Interviewer: The target is a CENP-V/GFA domain-containing protein from Dothideomycetidae.

Target sequence: MTDQQSPTLPPEPPWPQETGVWASYALHCHCGAIRYNMKLSPPIFESEAEGKGVYPVMSCNCSYCERVGYLTVHPLVENVEFTQGLEHRAEYLTSGQTAPLWFCKKCGSALGADIRGLMEKMGAPPRYGLNVRMLKDGDVKKLTIKEVTFMKDMPPKYDIGPPESEKSRYRLSGSGL

Starting minibinder: GLVDLLQMIIFVFMLNEGVPEATAQRLENEFIELIRRFNDLEDQGAAATEAEWQQLEQDMRDLLDEAKRTVAEARAQ

In silico complex, binder last:
């Protein structure tokens, strides 16, 4: 009698199963300073899929994603490479509801998210979330979109607070500057 | 933390291709209820008990495990 009962956890969350049909994609911010690429199986466009299905693109309705128009896929980190301008990539950290969000500090483009921390908590291999609006030659009208609509209610509560009171409005000093 | 569990469940739901429609709808309804319960306990502040938080955590873990299983079963076909 040596058995210890442990909870059995399921395997890592299932991402789209690889079909063996691969495609490579170039991505860049609006100003072109940051350049990166990714590989996916299956491809995100039907014309590339050889009839074996496409990678569904996530459309999330959380307060951030709705403001920037985020459309994401989640490649393994090993299939992603930043090739130019990494020094221009900055991070926006929300209240801990999501992973660090990457943007270009020169043009503001929303590039993707570093979800490696969340993958680690799930016991899964490291991944990024990449914003496919940054595709060099992509046509968003040809994407297969999977809508995720319950994100607007995810905690923590999104609240920007009340507007500033009349009492806190600034009056210029005697110089008027 | 508990928000991380909710996010893990969301990633599983993103990838629930092949799960029977009735099963997927039931799991989503359960998930929406977990979100509501979290927000209710948070609104209660100090009035929310440790036992209530512990029960919510367990229910989230149970849903995550079930969601992973249903997707794995669908993929095994």
């Amino acid at each position: 009698m040596t058995d210890q009962q442990s909870p059995t956890l399921p395997p890592e969350p299932p991402w789209p199963q690889e079909t063996g049909v691969w495609a490579s994609y170039a991505l860049h911010c609006h100003c072109g300073a940051i350049r990166y690429n990714m590989k996916l199986s299956p491809p995100i466009f039907e014309s590339e899929a050889e009839g074996k299905g496409v990678y569904p693109v996530m459309s999330c309705n959380c307060s951030y994603c709705e403001r920037v128009g985020y459309l994401t896929v989640h490649p393994l980190v090993e299939n992603v490479e930043f090739t130019q301008g990494l020094e221009h990539r900055a991070e926006y950290l929300t209240s801990g509801q999501t992973a660090p969000l990457w943007f270009c500090k020169k043009c503001g483009s929303a590039l993707g998210a570093d979800i490696r921390g969340l993958m680690e908590k799930m016991g899964a291999p490291p991944r990024y979330g990449l914003n496919v609006r940054m595709l060099k030659d992509g046509d968003v009208k040809k994407l297969t979109i999977k809508e995720v609509t319950f994100m607007k209610d995810m905690p923590p509560k999104y609240d920007i607070g009340p507007p500033e009171s009349e009492k806190s409005r600034y009056r210029l000093s005697g110089s008027g500057l | 933390g508990l928000v991380d569990l909710l996010q893990m469940i969301i990633f599983v739901f993103m990838l629930n291709e092949g799960v029977p429609e009735a099963t997927a709808q039931r799991l989503e309804n359960e998930f929406i209820e977990l979100i509501r319960r979290f927000n209710d306990l948070e609104d209660q502040g100090a009035a929310a008990t440790e036992a209530e938080w512990q029960q919510l955590e367990q229910d989230m873990r149970d849903l995550l495990d079930e969601a992973k299983r249903t997707v794995a079963e669908a993929r095994a076909q």

Designer: All the structures and binding outcomes here are computed predictions, and none has been measured.

Interviewer: I'm deciding whether to order the F11I/F38S mutant. Does it bind better or worse than the start?

Designer: Worse; predicted binding drops. In the binder's first helix, Phe11 rests against target Trp15, His74 and Leu118, whereas isoleucine reaches Pro13 and Trp15. In its second helix, Ser38 only grazes target Pro155, which Phe38 covers. Losing either ring could explain the drop.

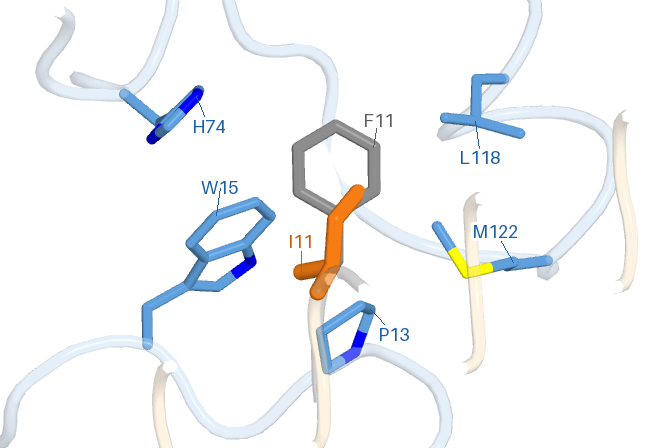
F11I near target Trp15, His74 and Leu118, with the old side chain gray, the new one orange and target residues blue. Only one of the repeated predictions is pictured each time, with dashes for its possible hydrogen bonds; the description keeps to bonds found in a majority of the models.

Interviewer: After F31R/V71R, does binding go down?

Designer: Yes, predicted binding falls sharply. Binder Phe31 lies against target Phe150, and Val71, in the binder's third helix, against target Pro14. The mutant cannot be placed reliably, so I can only infer that charge suits one or both nonpolar sites poorly.

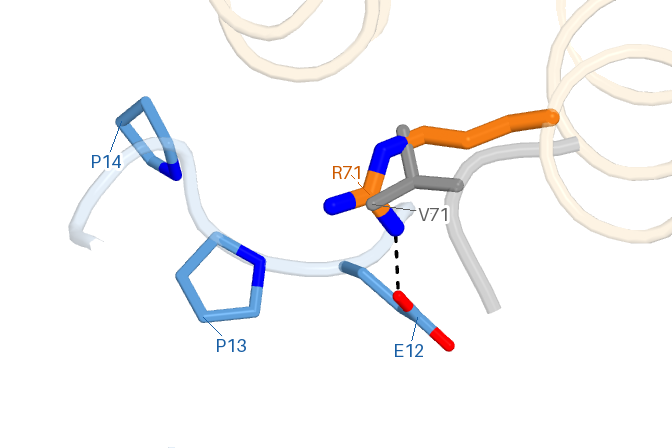
V71R beside target Glu12, Pro13 and Pro14.

Interviewer: Give me a call on E28H/F38K: keep, cut or indifferent?

Designer: Cut; modelled binding is far worse. Binder Glu28 and Phe38 meet target Phe150 and Pro155, respectively. Together the substitutions remove a negative charge and trade a hydrophobic ring for a positive charge, but with no dependable pose, the cause stays uncertain.

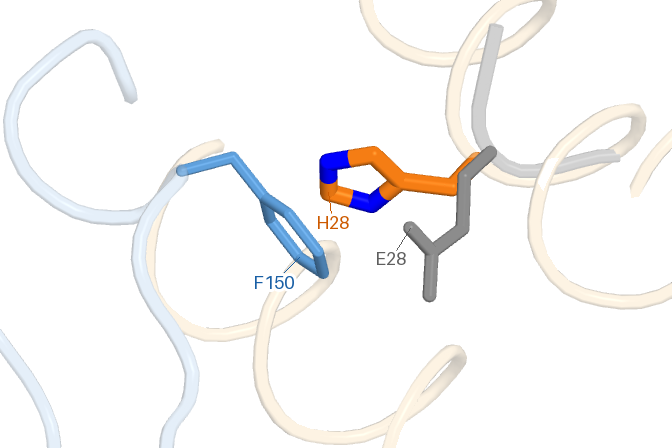
E28H laid onto the earlier design's pose, beside target Phe150.

Interviewer: For R75F, which way does binding move?

Designer: Neither way, by prediction. Binder Arg75 hydrogen-bonds to the backbone of target Pro14 and Trp15. Phenylalanine cannot do that, and leans on target Pro13 and Gln17 instead, so those bonds appear dispensable. The start remains the running best.

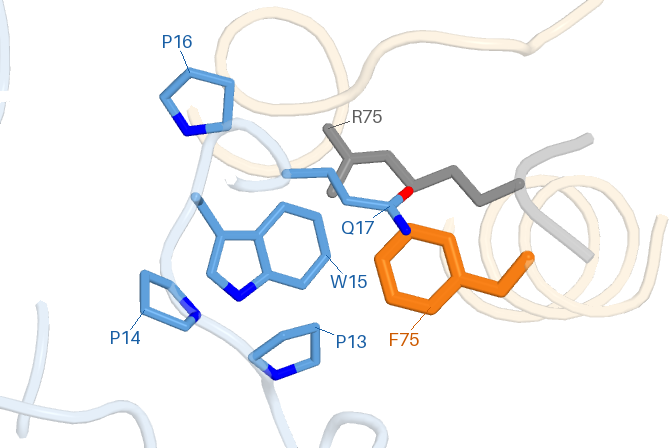
R75F with the target stretch from Pro13 to Gln17.

Interviewer: Does L6E/N39H cost us anything?

Designer: Yes, a great deal of predicted binding. Binder Leu6 sits against target Met154 and Pro155, while binder Asn39 hydrogen-bonds to the backbone of target Asp153. Burying glutamate's charge on that nonpolar patch is plausibly costly, but the mutant's placement is uncertain and His39 may contribute.

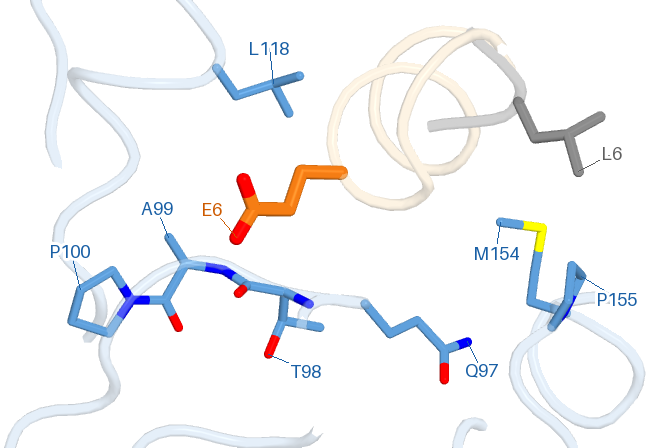
L6E laid onto the earlier design's pose, near target Leu118, Met154 and Pro155.

Interviewer: Is I10V/R75Q better or worse than the running best?

Designer: Neither; computed binding is about the same. Binder Ile10 touches target Phe150, Met151 and Met154, and the shorter valine lets go of Met154. Binder Gln75 loses the backbone bonds and just brushes target Gln17. Neither original side chain seems essential.

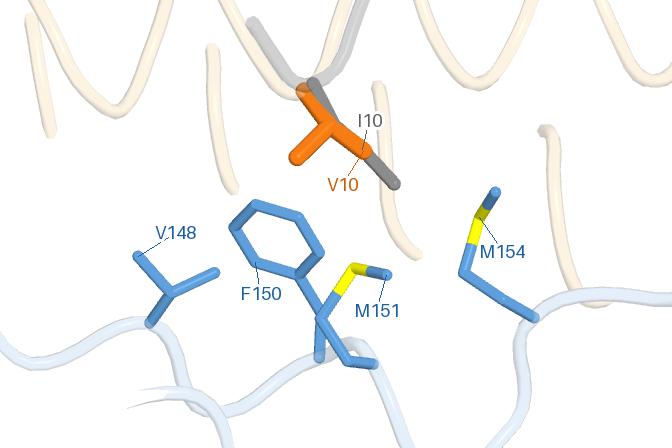
I10V among target Val148, Phe150, Met151 and Met154.

Interviewer: Does binding fall after Q7N/F38Y?

Designer: No, it stays level in the prediction. Shortening binder Gln7 gives up target Leu118 for a faint touch on Met154. Binder Tyr38 keeps an aromatic ring against target Pro155, a common pairing with proline. Elsewhere, binder Met8 and Lys68 pick up target Pro10 and Pro11, respectively.

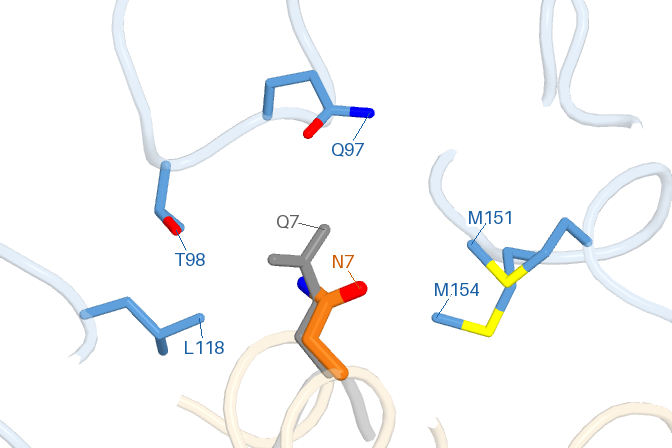
Q7N near target Leu118, Met151 and Met154.

Interviewer: Keep, cut or indifferent on R75A?

Designer: Indifferent; expected binding is flat. Alanine loses arginine's bonds to the backbone of target Pro14 and Trp15 and makes no lasting contact of its own. With nothing replacing them, this is cleaner evidence that those bonds add little, perhaps because water can satisfy the same groups.

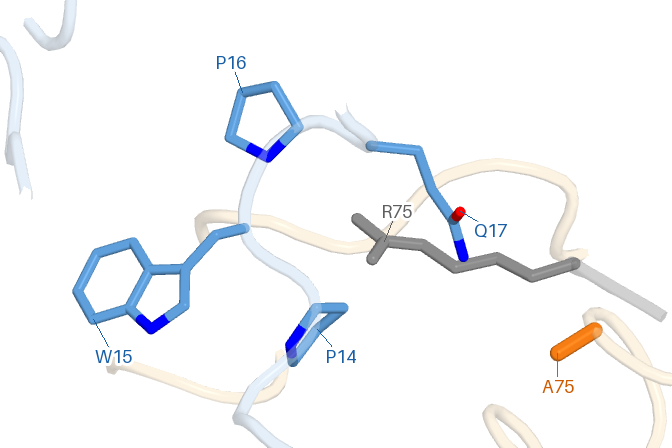
R75A with target Pro14, Trp15, Pro16 and Gln17.

Interviewer: In which direction does V3I take binding?

Designer: No change is predicted. Valine and isoleucine both rest on target Pro155 from the beginning of the binder's first helix. Both are branched and nonpolar, and the extra carbon finds no new partner.

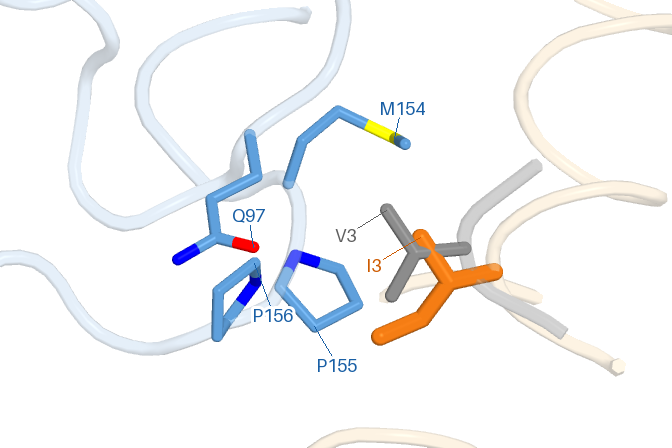
V3I near target Met154, Pro155 and Pro156.

Interviewer: Is there a cost to D4V?

Designer: No, modelled binding holds. Binder Asp4 forms a salt bridge with target Lys121, while valine has no stable contact. The pose shifts, though: binder Val3 moves to target Lys121, and binder Leu5 takes over target Pro155 as binder Leu6 leaves it. That rearrangement may offset the lost bridge.

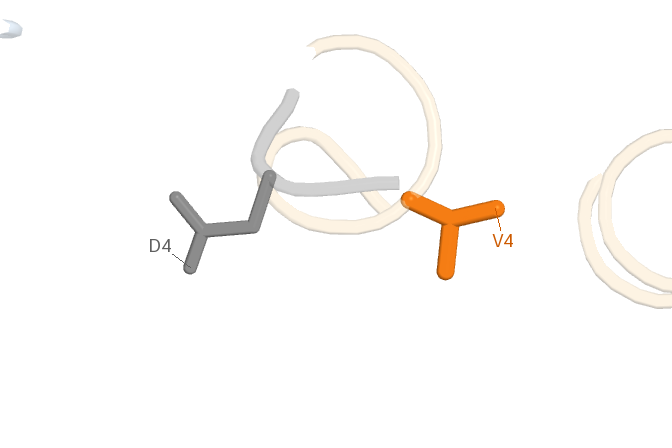
D4V with the old binder laid onto the new pose and no target residue close enough to draw.

Interviewer: If I order M8Q, should I expect better or worse binding?

Designer: Neither; it is predicted to be about the same. Binder Met8 spans target Leu118, Lys121 and Met122, and the more polar glutamine retains only Met122. A new hydrogen bond from binder Glu28 to target Thr149 may compensate. The start is still the running best.

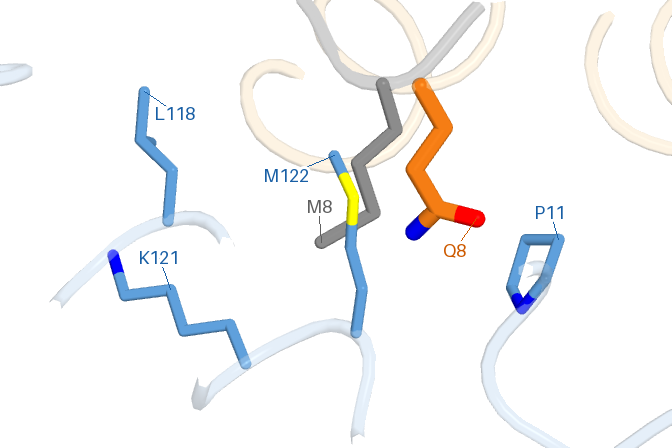
M8Q beside target Leu118, Lys121 and Met122.

Interviewer: With I10A/M14H, does binding go down?

Designer: No, predicted binding goes up, and this mutant becomes the running best. Binder Ala10 stays on target Met151, with less reach than isoleucine. Binder His14 keeps methionine's partners, target Met58 and Val148, but loses the backbone hydrogen bond to Lys146. Binder Met8 gains target Pro11 and Glu12. A smaller residue at position 10 may let the helix settle differently, though neither substitution can be credited alone.

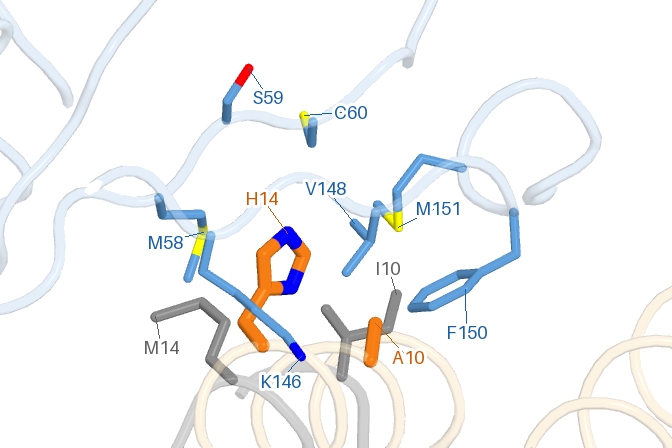
I10A/M14H with target Met58, Lys146, Val148 and Met151.

Interviewer: What's your call on adding L15F?

Designer: Indifferent; computed binding is flat, so leucine stays. Leu15, in the loop after the binder's first helix, contacts target Pro14, Trp15 and Pro16. Phenylalanine adds target Met58 and His74, but binder Met8 loses target Pro11 and Glu12. The gains and losses may cancel.

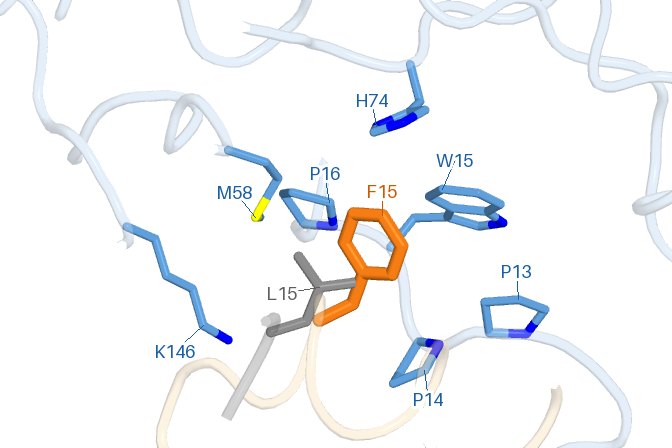
L15F among target Pro14, Trp15, Pro16, Met58 and His74.

Interviewer: Which way does binding go with D4Q/E17D?

Designer: Downward, in the prediction. Binder Gln4 replaces the salt bridge to target Lys121 with a hydrogen bond and leaves target Leu118. Binder loop residue 17 only skims target Lys146 either way, and also Pro56 as aspartate. I suspect the lost charge at position 4, but this pair doesn't isolate it.

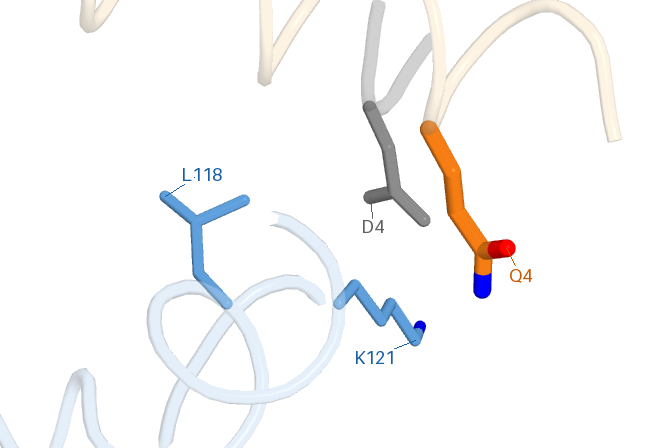
D4Q beside target Leu118 and Lys121.

Interviewer: Do we lose anything with D4M?

Designer: Yes, predicted binding is lost. Methionine lies against target Thr98, Leu118 and Lys121 but cannot form aspartate's salt bridge, and binder Met8 comes away from target Pro11, Glu12 and Pro13. The charge pair seems useful in this pose, although D4V shows that the starting design can shift and manage without it.

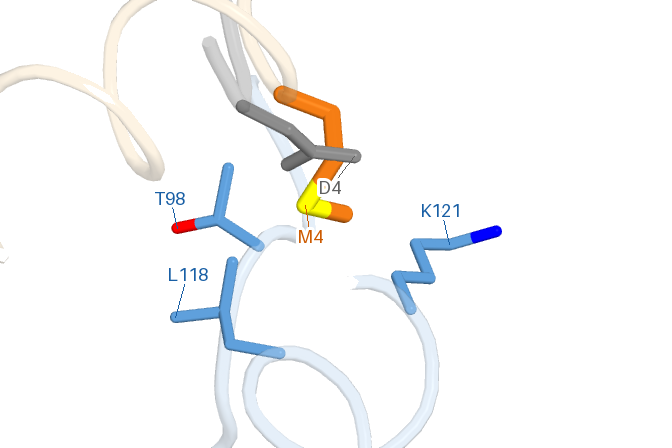
D4M with target Thr98, Leu118 and Lys121.

Interviewer: Does H14M/F38Y bind better or worse than the running best?

Designer: Better; modelled binding improves, and both substitutions carry forward alongside Ala10. The restored binder Met14 keeps target Met58 and Val148 and also reaches Met151, which binder Ala10 releases. Binder Tyr38 stays on target Pro155. Flexible methionine may fit this nonpolar patch better than histidine, but tyrosine's share is unresolved.

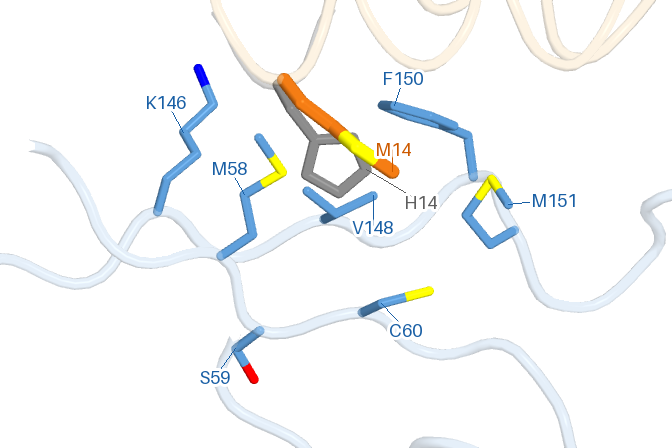
H14M among target Met58, Val148 and Met151.

Interviewer: Does binding drop after F13L?

Designer: No, it is predicted to rise, making this the running best. Both side chains meet target Phe150 from the binder's first helix. With leucine, binder Met14 regains its backbone hydrogen bond to target Lys146, binder Ala10 moves from target Phe150 to Met151, and binder Asp4 recovers target Leu118. The smaller side chain may seat the helix better.

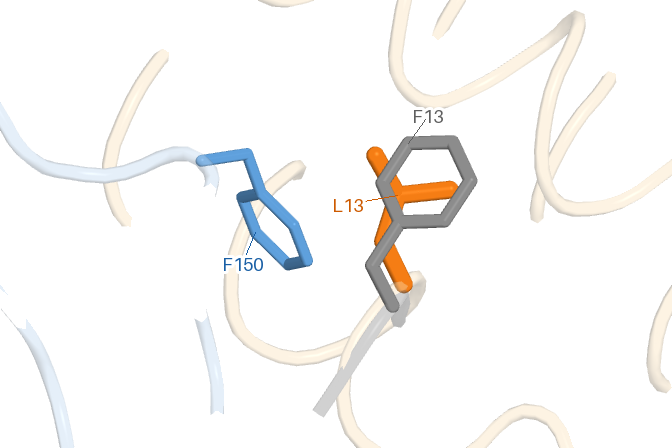
F13L beside target Phe150.

Interviewer: And I32W: keep, cut or indifferent?

Designer: Cut; expected binding worsens. Ile32, in the binder's second helix, rests against target Phe150. Tryptophan loses that contact and hardly reaches target Asp153, which suggests its ring is too bulky for the same space.

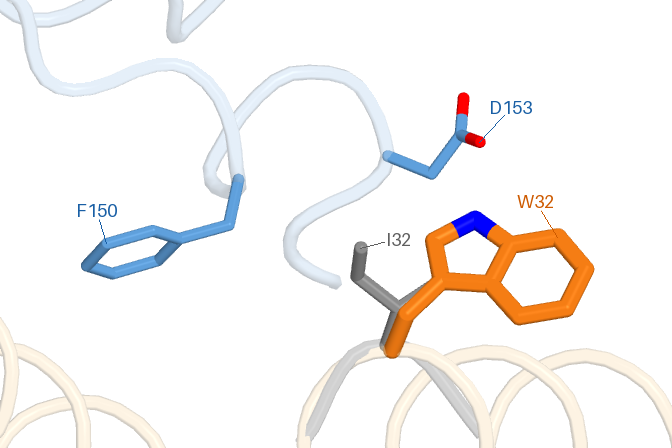
I32W near target Phe150 and Asp153.

Interviewer: Which design is best overall?

Designer: The one carrying I10A/F13L/F38Y relative to the start. Its predicted binding is far better, and its interface is modelled with confidence.

Its sequence: GLVDLLQMIAFVLMLNEGVPEATAQRLENEFIELIRRYNDLEDQGAAATEAEWQQLEQDMRDLLDEAKRTVAEARAQ

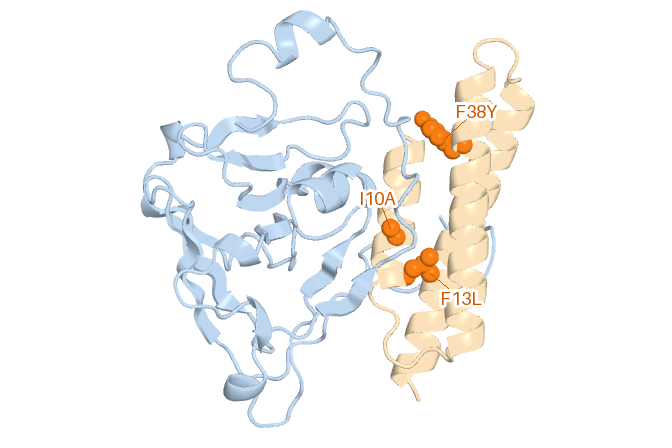
The whole final complex, with the target pale blue, the binder pale orange and the side chains changed by I10A/F13L/F38Y as orange spheres.

Interviewer: What does this target want from a binder?

Designer: The predictions favor a largely nonpolar face with carefully sized side chains. Around target Phe150 and Met151, they favor binder Leu13 and Ile32 over the larger aromatics tried, in a design that also has a small Ala10 and an aromatic Phe31. A flexible binder Met14 reaches target Met58 and Val148, while binder Phe11, Leu15 and Val71 cover the target loop from Pro13 to Pro16. Target Pro155 is met by binder Leu6 and an aromatic residue at position 38.

Among polar contacts, they favor keeping binder Asp4 opposite target Lys121, whereas binder position 75 tolerates very different side chains. They argue against introducing charge at binder positions 6, 31, 38 and 71, or removing the rings at 11 and 38, though those warnings all come from paired substitutions. They also give no reason to add bulk just to touch more of the target.